# Minibinder mutations against a Flavobacterium DUF2383 protein

The target is a DUF2383 domain-containing protein from Flavobacterium.

Target sequence: MKTIEKTLNDQLDVLLDLILENYEGFQNAIKFASDDNLKIYFEKKSQESKEFATELIGEFEFLGILDEDESLLDYVKRAWTSIKWVFSACDDEKIINEIMTAEQELIEKYNAILQLQLRPSTRTLLTLQKECIESNLIYTKQLIRLPKLG

Starting binder: SSEAEIIRALTLIEFALDKGMSDANLMKVYDLVKALTKDEREEVRERAQKLFEEVAEEVKERQNQ

Predicted structure:
Amino acid sequence: MKTIEKTLNDQLDVLLDLILENYEGFQNAIKFASDDNLKIYFEKKSQESKEFATELIGEFEFLGILDEDESLLDYVKRAWTSIKWVFSACDDEKIINEIMTAEQELIEKYNAILQLQLRPSTRTLLTLQKECIESNLIYTKQLIRLPKLG
Amino acid sequence: SSEAEIIRALTLIEFALDKGMSDANLMKVYDLVKALTKDEREEVRERAQKLFEEVAEEVKERQNQ
Repeated sequence: MKTIEKTLNDQLDVLLDLILENYEGFQNAIKFASDDNLKIYFEKKSQESKEFATELIGEFEFLGILDEDESLLDYVKRAWTSIKWVFSACDDEKIINEIMTAEQELIEKYNAILQLQLRPSTRTLLTLQKECIESNLIYTKQLIRLPKLG
Repeated sequence: SSEAEIIRALTLIEFALDKGMSDANLMKVYDLVKALTKDEREEVRERAQKLFEEVAEEVKERQNQ
């Protein structure tokens, strides 16, 4: 399972888990948000997370995450993430704050991986994904009119 | 085995399907997702049913080559 690039593969596994957690978080946030504009925004963020995960899954296949002998069933059964997103009875501000925290953690993970020695294609992919999330995080802060939005 | 873990696994399968799967992995996923459409937990059944429609369509498309 783990090979000569085990540190990079471990980091990419964690990144994929975080993206999947954010996807599920956006899906759950759509259910519990009260503001229709927030629901629309969270749908867009959910679609973005799916796209990033799909692209990263392609890199995992290229990097050997689904080893030829490892059963897909075994991989799927080994839960990747803990439950992080419980929004029952949350107001919209609390939902947005939890999402901003998760996106900040995701950006930090991208930055940590980008400090490693990467193939140019992998570095380009991760840089573009991170920059998109960073740009959207600024927009997310504006949706709740945080005091420090300028 | 928790409901949340199964839901996340179904999400991973959905995204892997969108990226592209080998025929062998597609058939493994087909069997797994089909079984989950009969799961006793309603959320699992509903998510598995939606995913199974996509998986079954992909199998049909590969058979129509």

All structures and binding effects here are model predictions, and experiments could show otherwise.

## The binder's first helix

The first variant combines R8V and L12W and is predicted to impair binding. Neither it nor the starting binder, which remains the baseline, can be placed reliably on the target, so contacts offer no explanation.

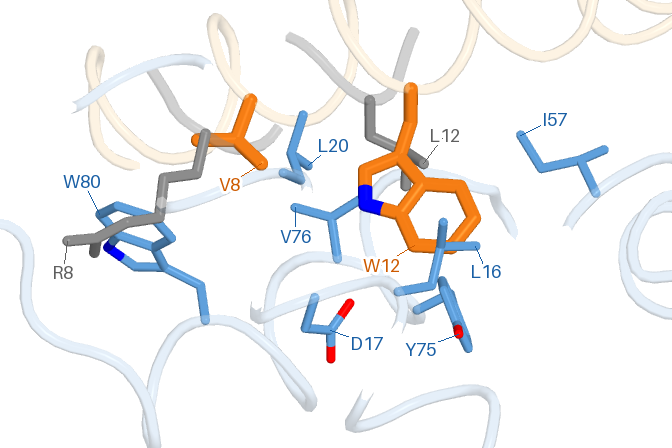
R8V and L12W near target Asp17, Leu20, Ile57 and Trp80, with old side chains in gray, new ones in orange and target residues in blue. Dashes in these pictures mark polar contacts in a single prediction; the description keeps to bonds found in a majority of the models.

E5Q leaves predicted binding essentially unchanged and is not kept. It removes a negative charge while preserving side-chain size, but the binder's placement stays uncertain.

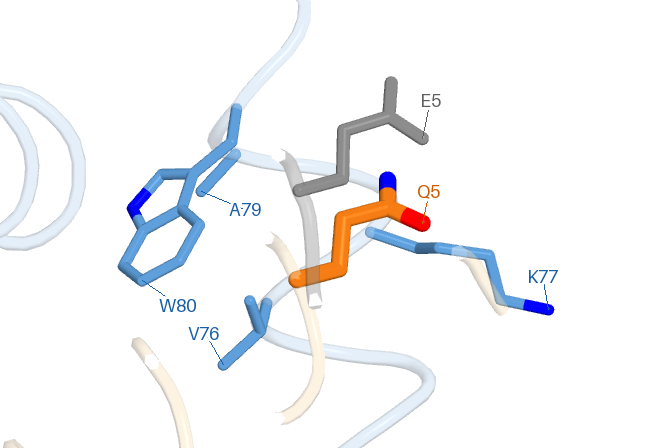
E5Q with target Val76, Lys77 and Trp80.

F15Y is predicted to impair binding. The mutation adds a hydroxyl to the aromatic ring, and without a dependable model of either complex, the reason for the loss is unclear.

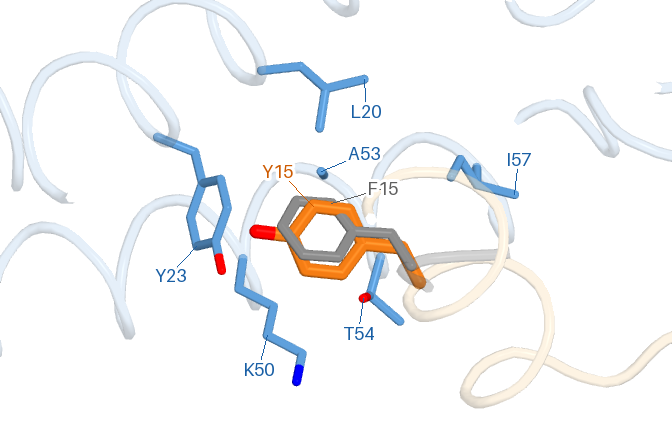
F15Y with target Leu20, Tyr23, Lys50 and Ala53.

## The binder's second helix

N25H is predicted to improve binding greatly and becomes the baseline. The binder now takes a well-defined position, with its His25 lying against target Leu63 and Leu66 and hydrogen bonding to target Asp67. Histidine plausibly suits this spot because it offers both a flat ring for the leucines and a polar nitrogen for the carboxylate.

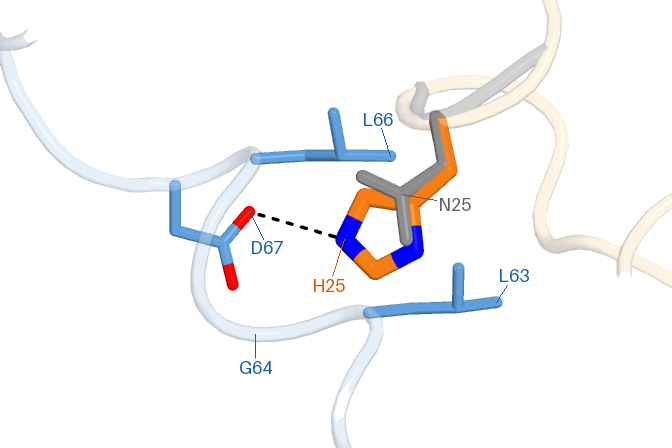
N25H with target Leu63, Leu66 and Asp67, the old binder overlaid on the new pose.

With H25I, the model predicts severely impaired binding. Isoleucine is hydrophobic enough for the target's leucines, but its side chain cannot hydrogen bond to target Asp67, and the binding mode becomes uncertain again.

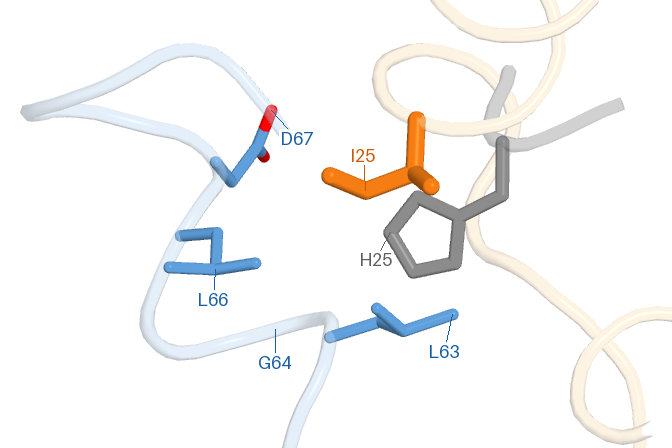
H25I with target Leu63, Leu66 and Asp67.

H25L is likewise predicted to impair binding severely, leaving no reliable placement. Since differently branched aliphatic side chains fare alike, hydrophobic bulk alone seems insufficient here. His25 stays in the binder.

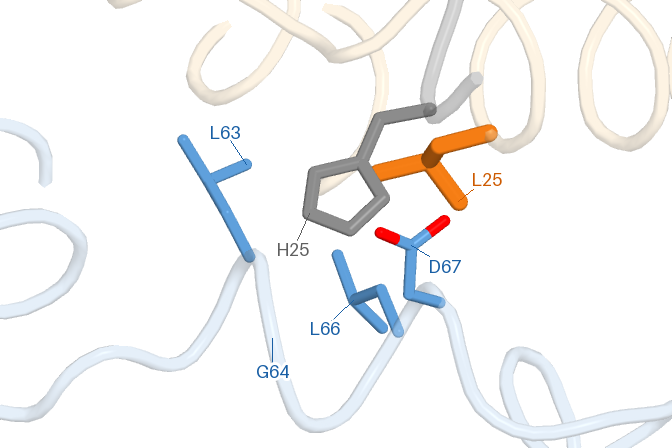
H25L with target Leu63, Leu66 and Asp67.

Predicted binding is impaired by V29A, which is dropped. Binder Val29 only grazes target Leu66, and alanine makes no consistent contact. Elsewhere, binder Arg8 loses its packing against target Glu21, while new contacts appear, including hydrogen bonds from binder Ser1 to target Lys77 and from binder His25 to the target Leu63 backbone. Valine may help set how the binder sits, though the contacts do not settle this.

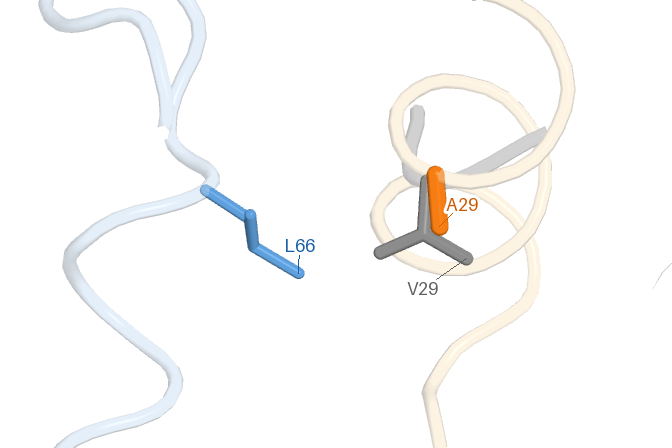
V29A with target Leu66.

## Side chains along both helices

F15W is predicted to impair binding substantially. In the baseline, binder Phe15 nestles among target Leu20, Tyr23, Lys50 and Ala53. With tryptophan the complex is no longer well defined, suggesting that the larger ring fits this site poorly.

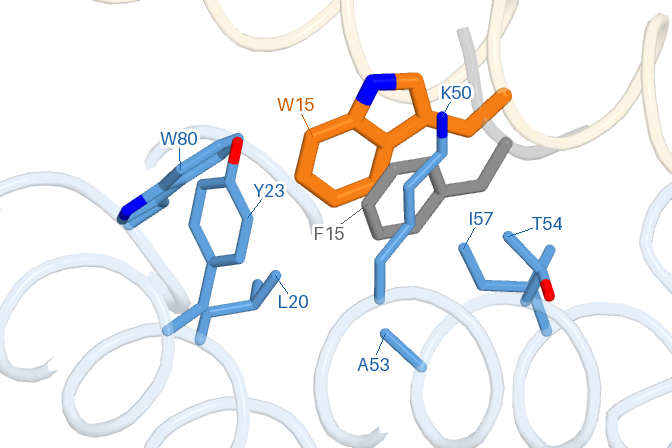
F15W with target Leu20, Tyr23, Lys50 and Ala53.

For K28E, the prediction is a large impairment of binding. Binder Lys28, on helix 2, rests against target Leu66 and hydrogen bonds to its backbone. Glutamate cannot donate that bond and brings negative charge near target Asp67, which may explain why the binder loses its defined position.

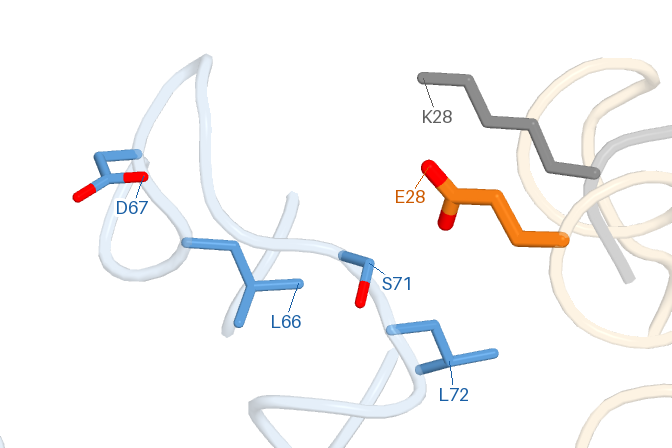
K28E with target Leu66, Asp67 and Leu72.

Together, T11V and K28R are predicted to impair binding sharply, and no trustworthy complex emerges. Binder Thr11 touches target Tyr23 and hydrogen bonds to target Glu24, and valine keeps its shape but lacks the hydroxyl. Arginine retains the charge of binder Lys28 with a bulkier tip. Either mutation could be responsible.

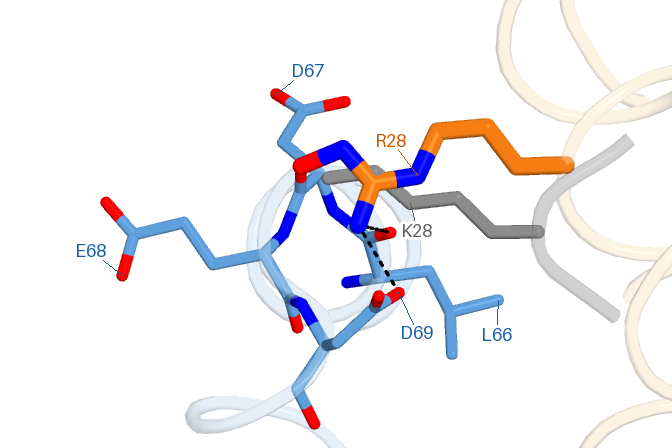
K28R with target Leu66, Asp67, Glu68 and Asp69.

The pairing of I7V and D18E is predicted to improve binding greatly, and both enter the baseline. Local contacts change little: binder residue 7 still just brushes target Glu24, and binder residue 18 keeps its salt bridge to target Lys50. The gains lie near the start of helix 1, where binder Ala4 now meets target Lys84 and binder Glu5 meets target Thr81 and Ser82. A smaller residue at 7 or a longer reach at 18 might let the helix settle against this target loop, but their contributions cannot be separated.

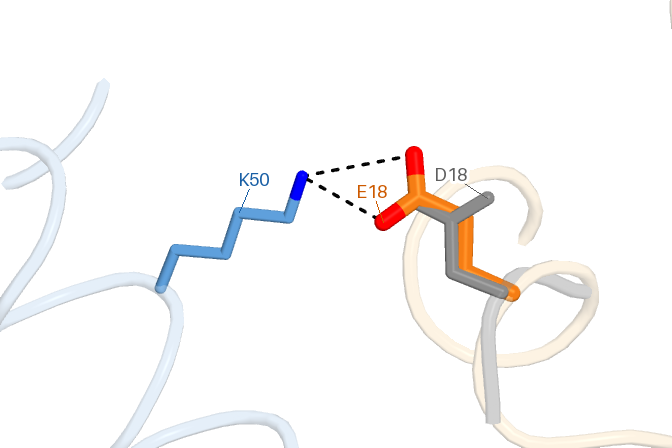
D18E with target Lys50.

L32D is predicted to impair binding and is set aside. Binder Leu32, on helix 2, covers target Leu72 and Leu73. Aspartate keeps the Leu73 contact and gains a hydrogen bond to target Ser71, but gives up Leu72. Although helix 1 picks up some hydrophobic contacts, binder Glu5 and Arg8 lose contacts with the target loop around Thr81. A charged group seems a poor match for this leucine patch.

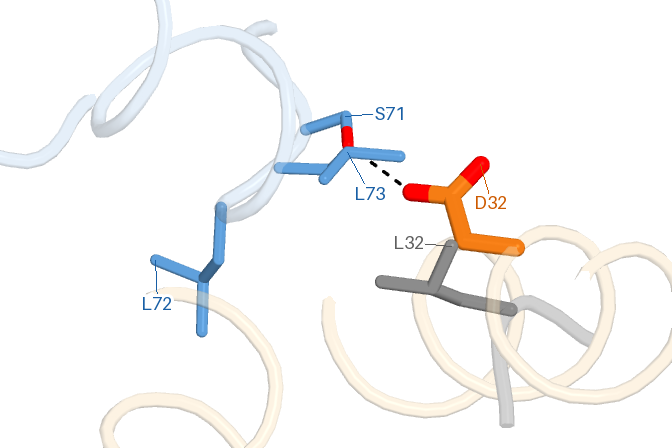
L32D with target Ser71, Leu72 and Leu73.

Combining S1W with T11H gives a large predicted impairment of binding. At the binder's N-terminus, tryptophan leans on target Lys77, which serine scarcely reached. Binder His11 contacts target Tyr23 and Glu24 but lacks threonine's hydrogen bond to Glu24. Binder Ala4 and Glu5 also lose their packing against the target loop. The added bulk may displace helix 1, though neither mutation can be singled out.

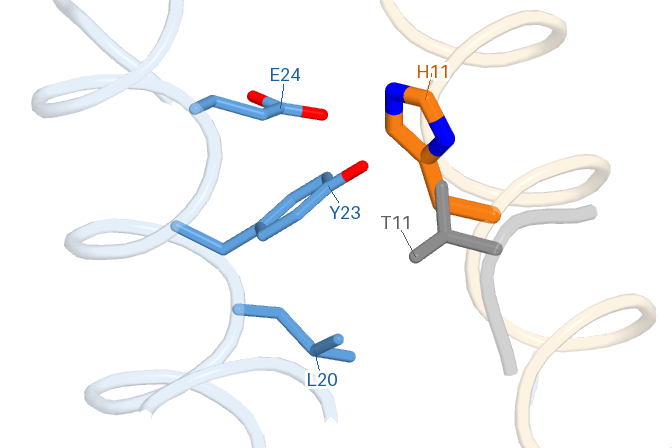
T11H with target Leu20, Tyr23 and Glu24.

H25S is predicted to impair binding heavily, with the binder's position again unresolved. Serine can hydrogen bond, but is probably too small to reach target Asp67 while covering target Leu63 and Leu66. Taken with asparagine, isoleucine and leucine, this suggests that the site needs histidine's combination of shape and polarity.

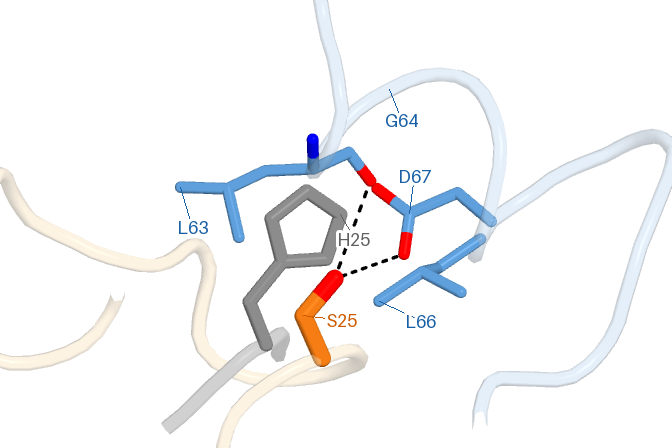
H25S with target Leu63, Leu66 and Asp67.

A steep impairment of binding is predicted for F15L, which also cannot be placed reliably. Leucine stays hydrophobic but lacks the flat ring that binder Phe15 presents to target Leu20, Tyr23, Lys50 and Ala53. Larger and smaller replacements both fare worse, pointing to a close fit for phenylalanine.

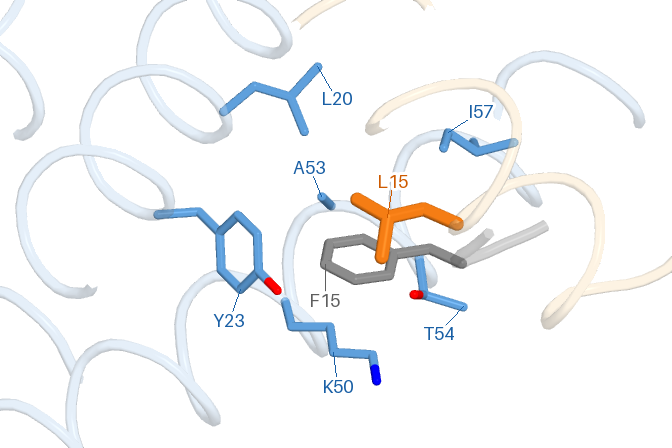
F15L with target Leu20, Tyr23, Lys50 and Ala53.

## Helix 1 and its N-terminal end

The variant carrying R8Y and A9K is predicted to impair binding drastically and has no settled binding mode. Binder Arg8 forms a salt bridge with target Asp17, lies against target Leu20, Glu21 and Trp80, and hydrogen bonds to the backbone of target Thr81 and Ile83. Tyrosine is unlikely to reproduce that network. Binder Ala9 sits at the edge of target Val76 and Trp80, where lysine could add crowding and an unwelcome charge. Both mutations may contribute.

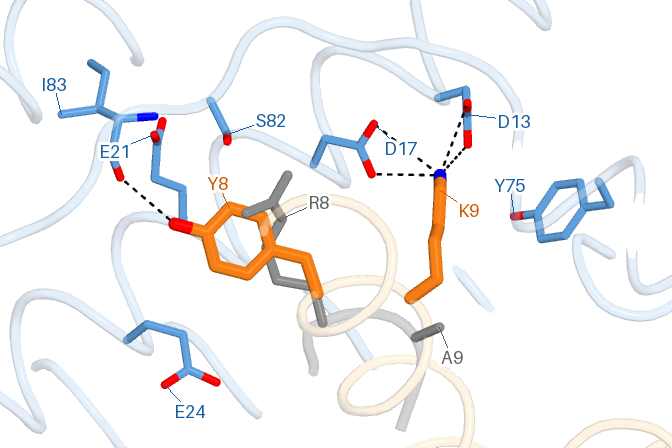
R8Y and A9K with target Asp17, Glu21, Ser82 and Ile83.

L12E with E18F is predicted to impair binding severely, and the complex becomes uncertain. Binder Leu12 sits against target Ile57 and Trp80, a nonpolar setting for a glutamate. Phenylalanine at binder position 18 cannot keep the salt bridge to target Lys50. Each is a plausible cause, and the baseline stands.

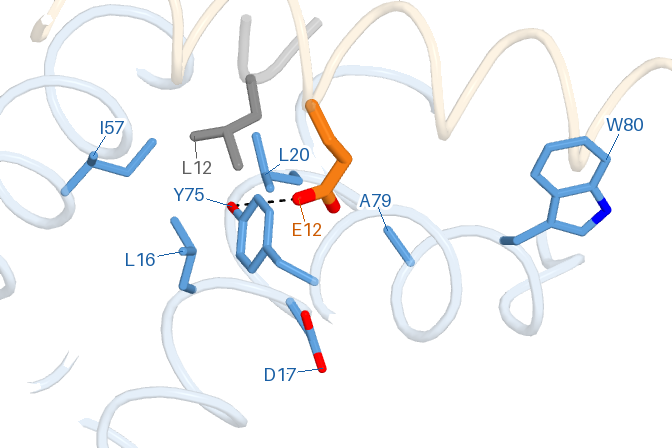
L12E with target Leu20, Ile57 and Trp80.

E5Q, applied to the current baseline, is predicted to improve binding and is kept. Binder Glu5 contacts target Thr81 and Ser82 and hydrogen bonds to the Ser82 backbone. Glutamine extends the packing to target Lys77 and Trp80, and bonds instead to the backbone of Lys77, Trp80 and Thr81. Binder Ser1 also gains a backbone-to-backbone hydrogen bond with target Ser82, while binder Ser2 and Ile6 close onto target Lys77.

Unlike a carboxylate, an amide can donate hydrogen bonds to backbone carbonyls, which likely explains the gain. The same mutation made no real difference in the starting binder, perhaps because the helix was not yet held beside these groups.

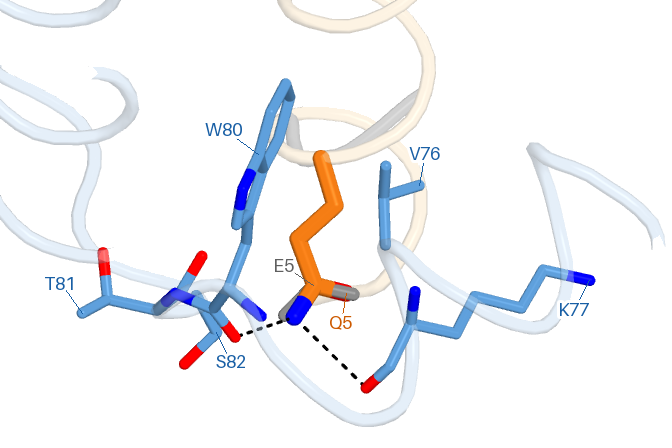
E5Q with target Lys77, Trp80, Thr81 and Ser82.

I6A is predicted to impair binding strongly and is not retained. Binder Ile6 lies across target Leu73 and Lys77, whereas alanine keeps no lasting contact. Binder Ser1, Ser2 and Ala4 also lose their contacts with target Ser82, Lys77 and Lys84, respectively, despite gains at binder Leu12 and His25. Isoleucine's bulk appears to steady this end of the helix.

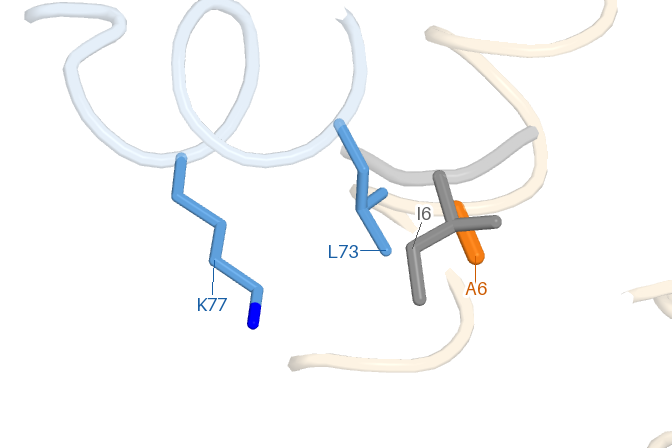
I6A with target Leu73 and Lys77.

## The complete interface

The best design carries E5Q, I7V, D18E and N25H. It is predicted to bind far better than the starting binder, with a confidently modelled interface.

Final binder: SSEAQIVRALTLIEFALEKGMSDAHLMKVYDLVKALTKDEREEVRERAQKLFEEVAEEVKERQNQ

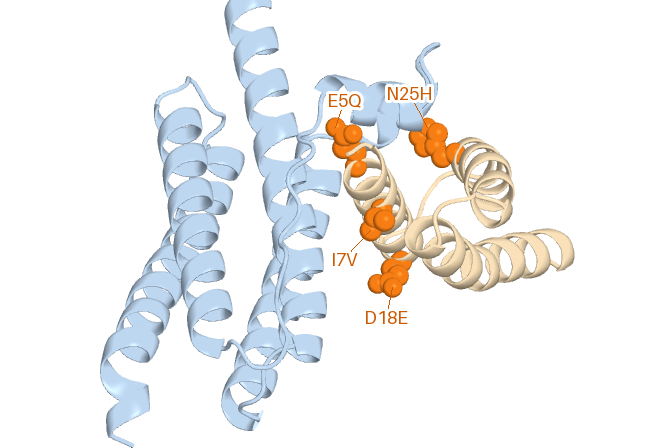
The whole final complex, with the target in pale blue, the binder in pale orange and side chains that differ from the start as orange spheres.

On binder helix 2, the predictions favor histidine at 25 for target Leu63, Leu66 and Asp67, lysine at 28 for target Leu66 and Asp67, and leucine at 32 for target Leu73. Valine is preferred to alanine at 29.

On helix 1, they favor glutamine at 5 for the target backbone around Trp80, isoleucine at 6 for target Leu73 and Lys77, and phenylalanine at 15 beside target Tyr23. Val7 and Glu18 are favored as a pair, with Glu18 facing target Lys50. Binder Arg8 bridges target Asp17 and Glu21, binder Thr11 bonds to target Glu24, and binder Leu12 meets target Ile57, Phe62 and Trp80. These look worth preserving, although each was replaced only alongside another mutation.

The predictions argue against aliphatic or small polar residues at binder position 25, resizing Phe15, shrinking Ile6 to alanine, and placing acidic side chains at 28 or 32.